The target is a cyclic nucleotide-binding domain-containing protein from Flavobacteriaceae.

Target sequence: MIEDIFKKITEKYGSISAEAIYDWSEKIKIVEYKKRDILVKEGAYSHKFYYIIQGALKAYYRSDDKKITDWFALENDFIPSTTDPVHGRPSSHTIEVLEDSTLVALGHDDLEALCKKHHDFEHLYRLILSKVIYQLRERIASLQFRTVQQRYDSLIDLHPKIESRVPLGDIASFLGITQETLSRIRGAK

Starting minibinder sequence: SIKELKKALKKAAKKKDSEEAKVLFKRALKIAKKHSSGKALRILKVAKKAIKNDNFGVVVIIFA

Computed backbone of the complex, before any changes:
């Protein structure tokens, strides 16, 4: 299990030393969550870095009693800390488990210690964060410049099975449309 | 050979055979010391710790 996880990560983001692999393996925890569990609650402080071995999660915030879905995380996705590290602000999101899931968890203090001790681990972590930033920038551009049809097509291309794993209401919220509009877009295909 | 010894160590780790892994580790250490391979010695130092603590997943990874 651990060997497959580290192989997938290092094949994608680059090799690290045996010393870094050992120390990393000693600090991670493999944690199982049930459907509907709350990984992070809005207003709480999250000091953990997660990787999804198997499962699906959503992040949402509330505005005027409506849940607004901001992002989904599926297999091989990372979930960085949702706490503002500069100003110590709590999470603006609730992160909910959508199906029984298995995650790797790494605490913030352990993450910092690994980065201080192993330059190659810090480089790997920086590349992971760079990809997260790229994905966030793509989402901002998508919301500003793409049609709803283009946003839907991009979501399906990224996660072909998402419609069987995630409620349609959450997909509609993520796309910024009504469930009725989503049904018309799906029907037009 | 070193290549064969790496494969045997990886296999013993997959089977979680601590005694076989320790024997193969000692043989690999002798070879690495004889050839003064600094890289091999650093990897084997990690393997020693992993085997001692029954962290066989790490042994499989570092010899992959």
């Amino acid at each position: 299990m651990i060997e497959d996880i580290f192989k997938k990560i290092t094949e994608k983001y680059g090799s690290i030393s045996a010393e870094a692999i050992y120390d990393w393996s000693e600090k991670i925890k493999i944690v199982e969550y049930k459907k509907r569990d709350i990984l992070v609650k809005e207003g709480a402080y999250s000091h953990k870095f997660y990787y999804i071995i198997q499962g699906a999660l959503k992040a949402y915030y509330r505005s005027d009693d409506k849940k607004i879905t901001d992002w989904f995380a599926l297999e091989n996705d990372f979930i960085p800390s949702t706490t503002d590290p500069v100003h110590g602000r709590p999470s603006s999101h609730t992160i909910e488990v959508l199906e029984d899931s298995t995650l790797v968890a790494l605490g913030h203090d352990d993450l910092e210690a690994l980065c201080k001790k192993h330059h190659d681990f810090e480089h790997l972590y920086r590349l992971i964060l760079s990809k997260v930033i790229y994905q966030l920038r793509e989402r901002i551009a998508s919301l500003q410049f793409r049609t709803v049809q283009q946003r839907y097509d991009s979501l399906i291309d990224l996660h072909p099975k998402i419609e069987s794993r995630v409620p349609l209401g959450d997909i509609a919220s993520f796309l910024g449309i009504t469930q009725e509009t989503l049904s018309r877009i799906r029907g037009a295909k | 050979s070193i290549k064969e010894l790496k494969k045997a160590l990886k296999k013993a780790a997959k089977k979680k055979d601590s005694e076989e892994a320790k024997v193969l580790f000692k043989r690999a250490l002798k070879i690495a010391k004889k050839h003064s391979s600094g890289k091999a010695l650093r990897i084997l130092k990690v393997a020693k710790k992993a085997i001692k603590n029954d962290n066989f997943g790490v042994v499989v990874i570092i010899f992959a």

All structures and binding effects here are computed, with outcomes predicted by evaluating modelled interfaces rather than measured.

## Mutant 1: positions 10 and 61

Lys10Arg + Ile61Phe is predicted to be favorable for binding. The starting design has no well-defined position on the target, whereas this mutant settles into one. Phe61, on binder helix 4, lies against target Glu3, Phe6, Lys7, Thr10 and Ile21, while Arg10, on helix 1, has no persistent partner. The broad aromatic ring is the likelier source of the gain, though the substitutions are not separated. This mutant becomes the baseline.

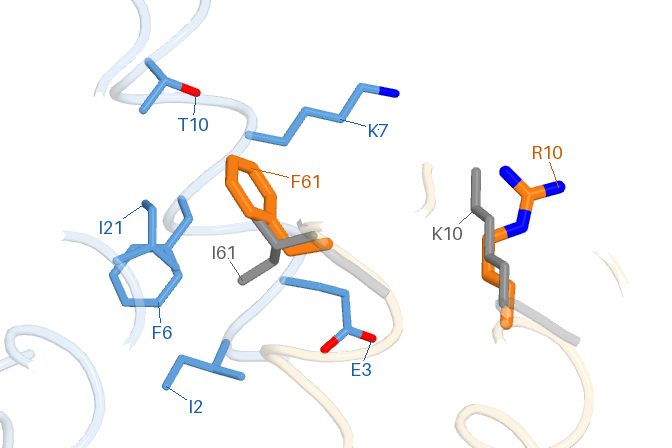
Ile61Phe and Lys10Arg with target Ile2, Glu3, Phe6, Lys7, Thr10 and Ile21, with old side chains gray, new ones orange and target residues blue. Here and below, any dashes link polar atoms that lie close in one sampled model; the discussion ignores those that don't recur across predictions.

## Mutant 2: positions 50 and 57

With Ala50Phe + Gly57Tyr, the predicted interface is much worse than the baseline's. Ala50, on binder helix 3, sits against target Tyr22, and Gly57, on helix 4, grazes target Ile2 and Glu3. With rings at both sites, the binder cannot be placed reliably. Either may be too bulky for such a close approach, and neither is kept.

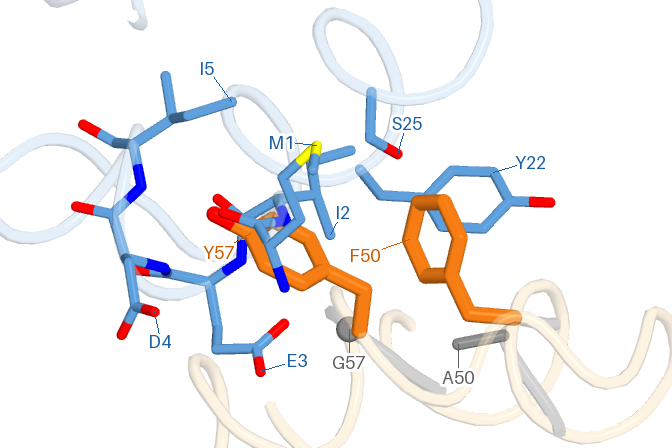
Gly57Tyr and Ala50Phe, laid onto the baseline pose, near target Ile2, Glu3 and Tyr22.

## Mutant 3: positions 53 and 60

For predicted binding, Asn53Lys + Val60Ala is beneficial. On binder helix 3, Asn53 hydrogen-bonds to target Tyr22; the lysine only brushes Tyr22 and Glu26, but brings positive charge toward that glutamate. Ala60 keeps the valine's contact with target Glu3, which now forms salt bridges with binder Arg10 and Lys14. The smaller side chain may let helix 1 approach more closely. Both substitutions enter the baseline.

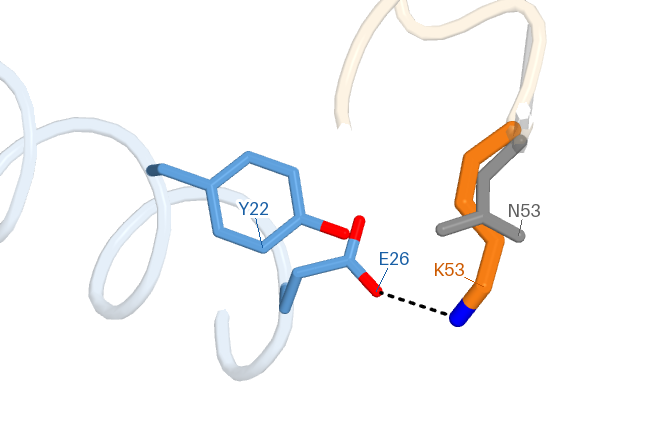
Asn53Lys beside target Tyr22 and Glu26.

## Mutant 4: positions 46, 55 and 61

The Val46Thr + Asn55Lys + Phe61Ile mutant shows far poorer predicted binding. Ile61 still meets target Phe6, Lys7 and Ile21 but misses Glu3 and Thr10. Thr46, on helix 3, keeps target Ala18 and Tyr22 but loses Glu19. In the loop before helix 4, Lys55 trades asparagine's hydrogen bonds to target Ser25 and Glu26 for a salt bridge with Glu26.

Binder Ile43 also gains packing on target Ala18, while Val58 loses it on target Ile21. I suspect the thinner nonpolar contact outweighs the new charge pair. The baseline stands.

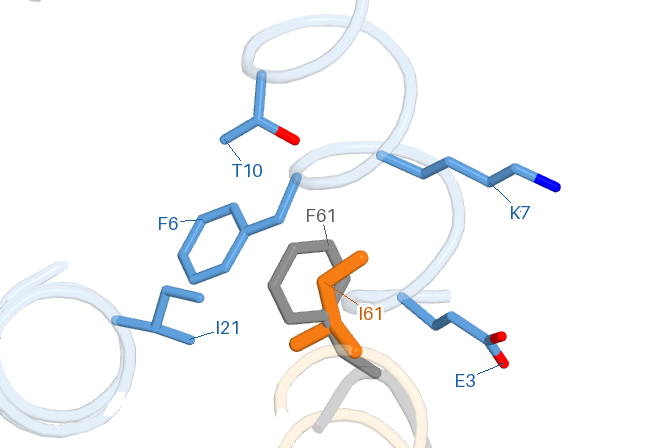
Phe61Ile against target Glu3, Phe6, Lys7, Thr10 and Ile21.

## Mutant 5: positions 42 and 49

Given Arg42Lys + Lys49Tyr, the mutant is expected to fall far short of the baseline in binding. On binder helix 3, Arg42 just reaches target Glu19 and Lys49 lies along target Tyr22. The mutant has no dependable pose and is set aside. A rigid ring may fit Tyr22 less well than lysine's flexible chain, and the shorter residue at 42 could also contribute.

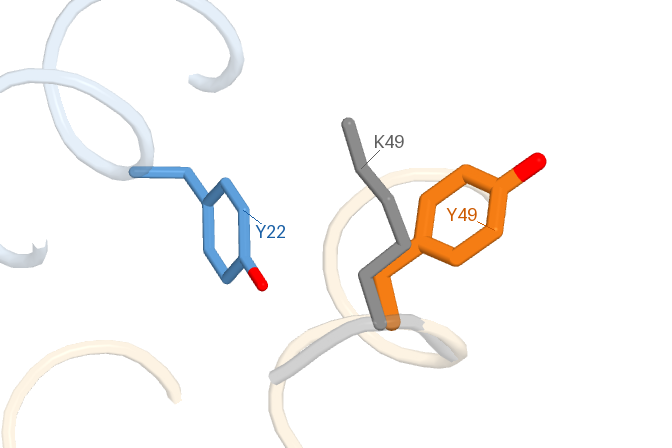
Lys49Tyr next to target Tyr22.

## Mutant 6: positions 14 and 62

Set against the baseline, Lys14His + Ile62Trp is predicted to be a much weaker binder. Binder Lys14 pairs with target Glu3, and Ile62, on helix 4, rests on target Ala18. Histidine is shorter than lysine and mostly uncharged, while tryptophan may overfill the space beside Ala18. No convincing complex emerges, so the original residues stay.

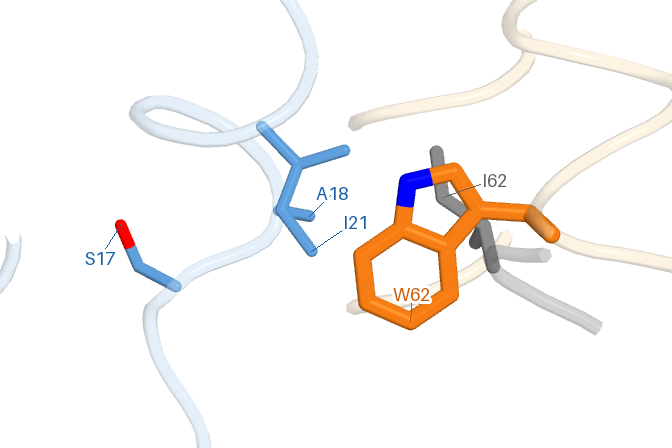
Ile62Trp near target Ser17, Ala18 and Ile21.

## Mutant 7: positions 42, 61 and 64

Arg42Val + Phe61Ser + Ala64His is predicted to be strongly unfavorable for binding. Binder Arg42 and the terminal Ala64 make only glancing contacts, with target Glu19 and Glu3 respectively, whereas Phe61 covers the patch around target Phe6 and Ile21. Serine offers almost none of that nonpolar surface, making it my main suspect for the loss of a defined pose. The baseline is unchanged.

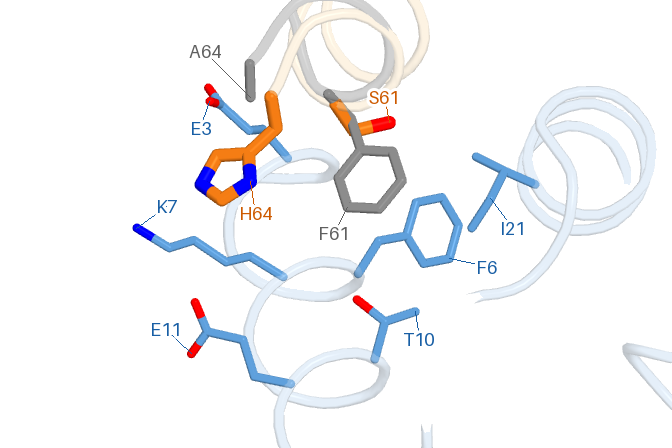
Phe61Ser and Ala64His, laid onto the baseline pose, near target Glu3, Phe6, Lys7, Thr10, Glu11 and Ile21.

## Mutant 8: positions 10, 50 and 64

The modelled interface for Arg10His + Ala50Lys + Ala64Glu is far inferior to the baseline's. Histidine is a poor stand-in for Arg10 in the salt bridge to target Glu3, and Glu64 puts a like charge near that same residue. Lys50 replaces a methyl group against target Tyr22 with a long, charged chain. Any of these could explain why the binder's placement becomes uncertain, and none is retained.

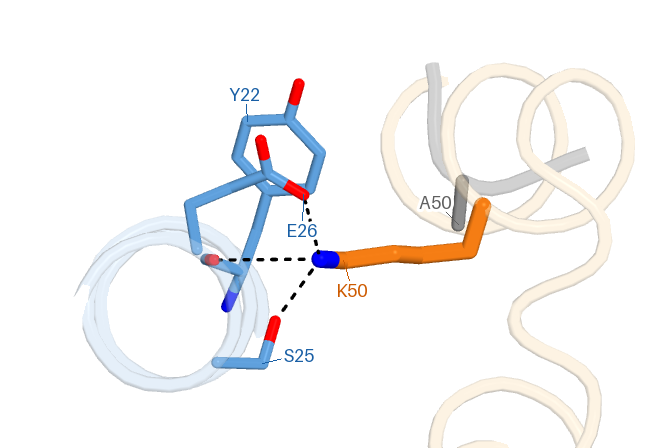
Ala50Lys near target Tyr22, Ser25 and Glu26.

## Mutant 9: positions 46, 55 and 64

For binding, Val46Ala + Asn55Asp + Ala64Asp is predicted to be highly detrimental. Binder Val46 fits against target Ala18, Glu19 and Tyr22, a space alanine would only partly fill. The aspartates replace residues that contact target Glu26 and Glu3, so both risk repulsion. The mutant finds no reliable pose and is dropped.

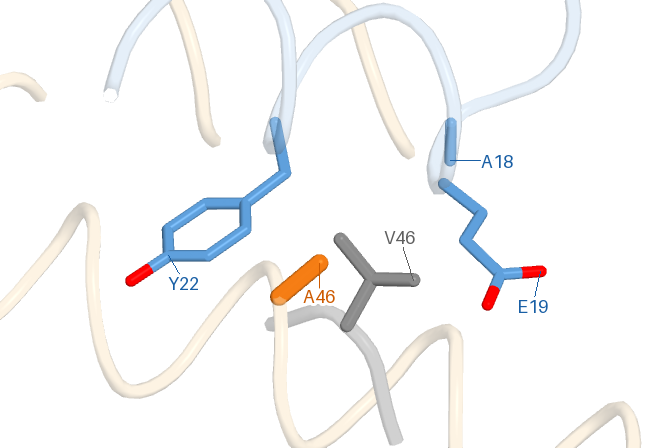
Val46Ala facing target Ala18, Glu19 and Tyr22.

## Mutant 10: positions 10 and 55

The Arg10Lys + Asn55Leu mutant shows poorer predicted binding. Lys10 preserves the salt bridge to target Glu3. Leu55 gives up the hydrogen bonds to target Ser25 and Glu26 and leans on Tyr22 alone. Elsewhere, binder Arg42 gains a salt bridge with target Glu19, and Val58 stops packing against target Ile21 and Tyr22. The new contacts apparently do not repay the lost ones, and the baseline holds.

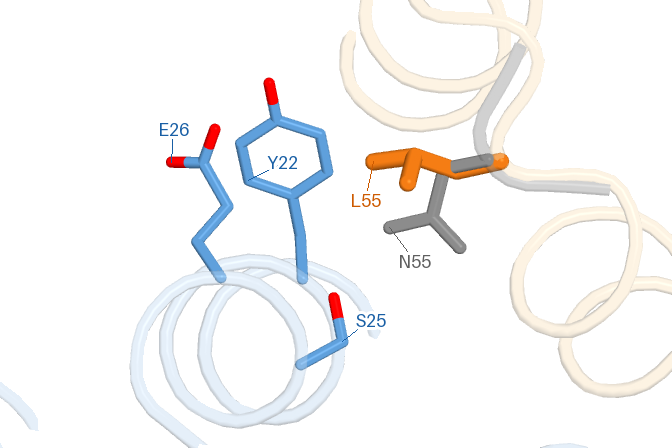
Asn55Leu with target Tyr22, Ser25 and Glu26.

## Mutant 11: positions 15, 18 and 55

Given Lys15Arg + Ser18Lys + Asn55Met, the mutant is expected to surpass the baseline in binding. Binder positions 15 and 18, on helices 1 and 2, have no lasting target contact before or after. Met55 replaces asparagine's hydrogen bonds with packing across target Tyr22, Ser25 and Glu26, so its unbranched chain may follow this surface better than leucine does.

The gain comes despite losing the salt bridge from binder Lys14 to target Glu3, and Val58's packing on target Ile21 and Tyr22. The latter also went with Leu55, so it is unlikely to explain that decline alone. All three substitutions carry forward.

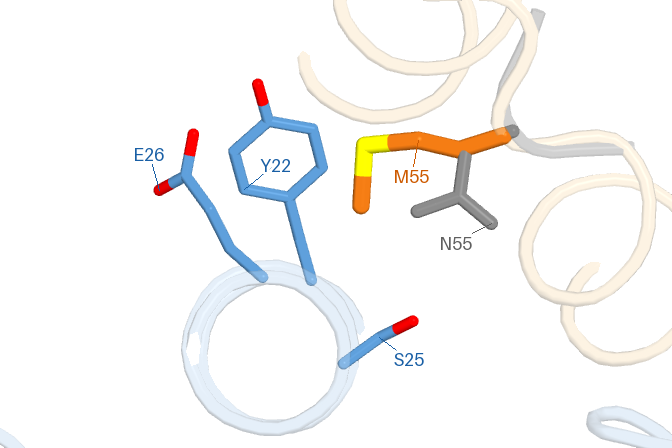
Asn55Met with target Tyr22, Ser25 and Glu26.

## Mutant 12: positions 10, 50 and 61

Compared with the baseline, Arg10Phe + Ala50Glu + Phe61His is a far weaker binder in the prediction. Phe10 cannot form a salt bridge with target Glu3, and Glu50 brings bulk and charge to the contact with target Tyr22. His61 keeps a ring, but a smaller, more polar one that probably suits target Phe6 and Ile21 less well. The pose is no longer well defined, and the baseline remains.

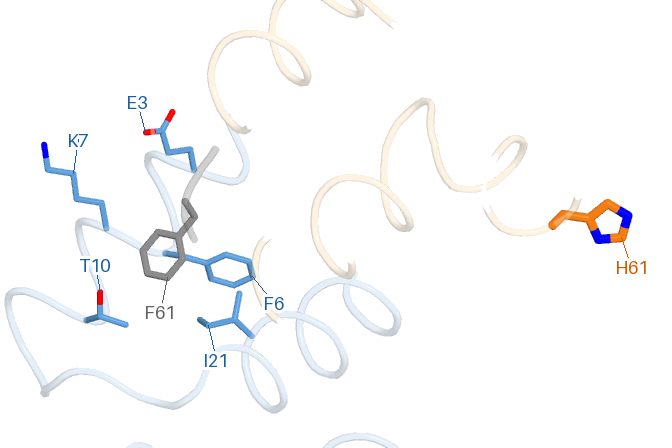
Phe61His, laid onto the baseline pose, with target Glu3, Phe6, Lys7, Thr10 and Ile21.

## Mutant 13: positions 2, 23 and 25

Ile2Leu + Val23Ile + Phe25Thr is computed to be favorable for binding. These binder positions, the first on helix 1 and the others on helix 2, make no sustained target contact in either form. Binder Lys14 does recover its salt bridge with target Glu3. A small shift in the helices could be responsible, but the contacts do not show how. This becomes the new baseline.

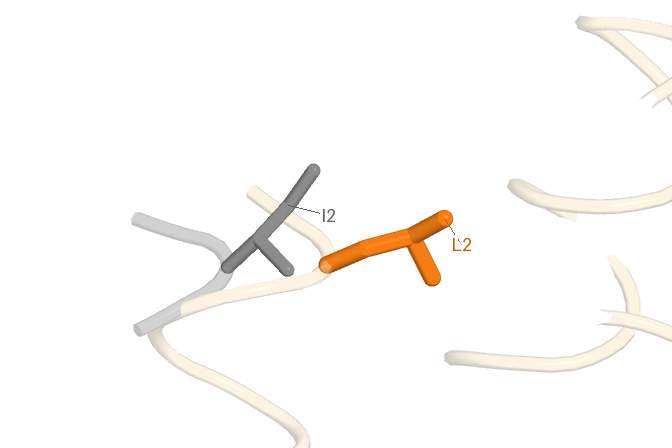
Ile2Leu on the binder, with no target residue close enough to be drawn.

## Mutant 14: positions 43, 49 and 60

With Ile43Val + Lys49Phe + Ala60Lys, the predicted interface is much worse than the baseline's. Binder Ile43 only skims target Ala18, while Lys49 lies on target Tyr22 and Ala60 on target Glu3. For a second time, a mutant with a ring at 49 cannot be confidently placed. Lys60 might also be too large, despite its complementary charge. None of the three is adopted.

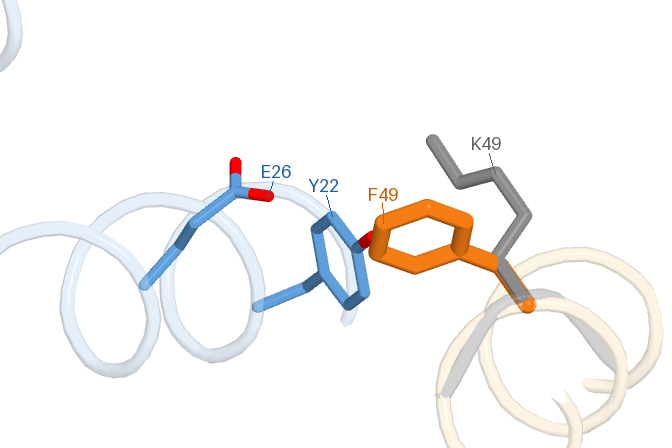
Lys49Phe, laid onto the baseline pose, near target Tyr22 and Glu26.

## Mutant 15: positions 14 and 46

For predicted binding, Lys14His + Val46Arg is severely detrimental. Histidine again replaces a lysine paired with target Glu3. Arg46 might in principle reach target Glu19, but it must fit where the compact valine nestles against Ala18, Glu19 and Tyr22. Crowding there plausibly accounts for the lack of a clear pose. The baseline is kept.

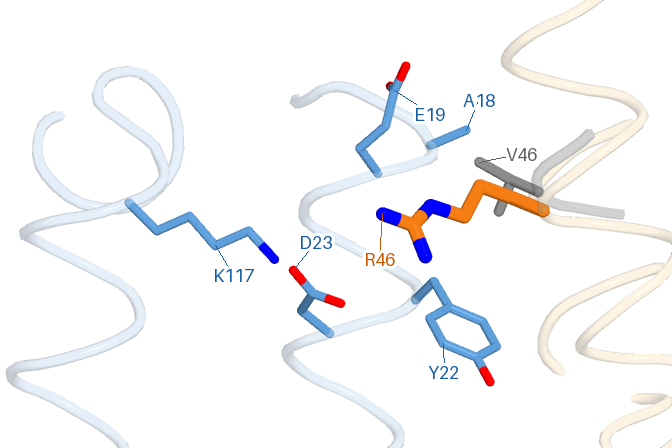
Val46Arg among target Ala18, Glu19, Tyr22, Asp23 and Lys117.

## Mutant 16: positions 10, 49 and 58

The Arg10Asn + Lys49Glu + Val58Glu mutant shows much poorer predicted binding. Asn10 removes a positive partner for target Glu3, and Glu49 reverses the charge of the side chain lying on target Tyr22. Val58, on helix 4, lightly contacts target Ile2, Ile21, Tyr22 and Ser25, a largely nonpolar setting for a carboxylate. This more acidic binder is probably a poor match for the glutamate-rich site. It has no settled pose and is discarded.

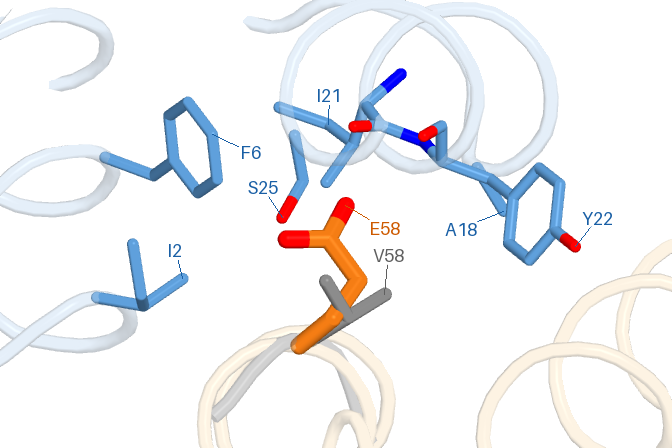
Val58Glu, laid onto the baseline pose, near target Ile2, Phe6, Ala18, Ile21, Tyr22 and Ser25.

## Mutant 17: positions 9, 31, 36 and 43

Given Leu9Val + Ile31Gln + Ser36Gly + Ile43Thr, the mutant is expected to bind better than the baseline. Binder positions 9, 31 and 36, in helix 1, helix 2 and a loop, have no regular target contact before or after. Thr43, on helix 3, packs against target Ala18, which isoleucine only skimmed. A smaller residue may seat the helix more closely, but valine here was part of a much poorer mutant, and the other three substitutions could act through the fold. All four are kept.

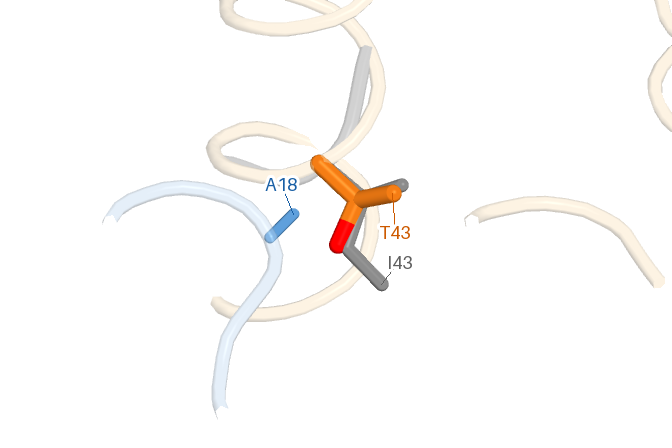
Ile43Thr beside target Ala18.

## What this target wants from a binder

Mutant 17 is the best design overall, with a confidently modelled interface and far better predicted binding than the start.

Final sequence: SLKELKKAVRKAAKRKDKEEAKILTKRALKQAKKHGSGKALRTLKVAKKAIKKDMFGVVAFIFA

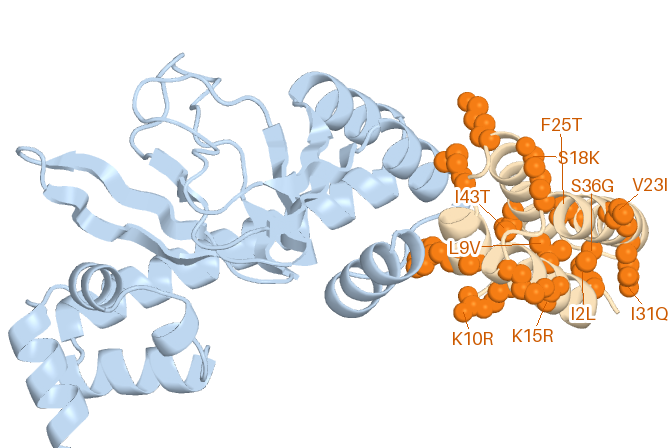
The final complex, with the target pale blue, the binder pale orange and side chains that differ from the start as orange spheres.

The predictions favor close nonpolar packing on two target helices, supported by positive charges. Since substitutions always come in groups, each positional preference is an inference.

On binder helix 4, the favored residue at 61 is phenylalanine, spanning target Glu3, Phe6, Lys7, Thr10 and Ile21, with a small Ala60 against Glu3 and an aliphatic Ile62 against Ala18. On helix 3, compact Thr43 and Val46 cover target Ala18. Target Tyr22 is enclosed by Val46, the flexible Lys49, the small Ala50 and the loop's Met55, which also reaches Ser25. Long basic side chains complete the final interface, with binder Arg10, Arg42 and Lys53 pairing with target Glu3, Glu19 and Glu26 respectively. The bridge from binder Lys14 to Glu3 comes and goes.

The predictions argue against smaller or more polar residues at 61, replacing Val46, rings at 49, and extra bulk at 50, 57, 60 or 62. They also disfavor removing the positive charges that face the target's glutamates, or adding acidic residues to this face of the binder.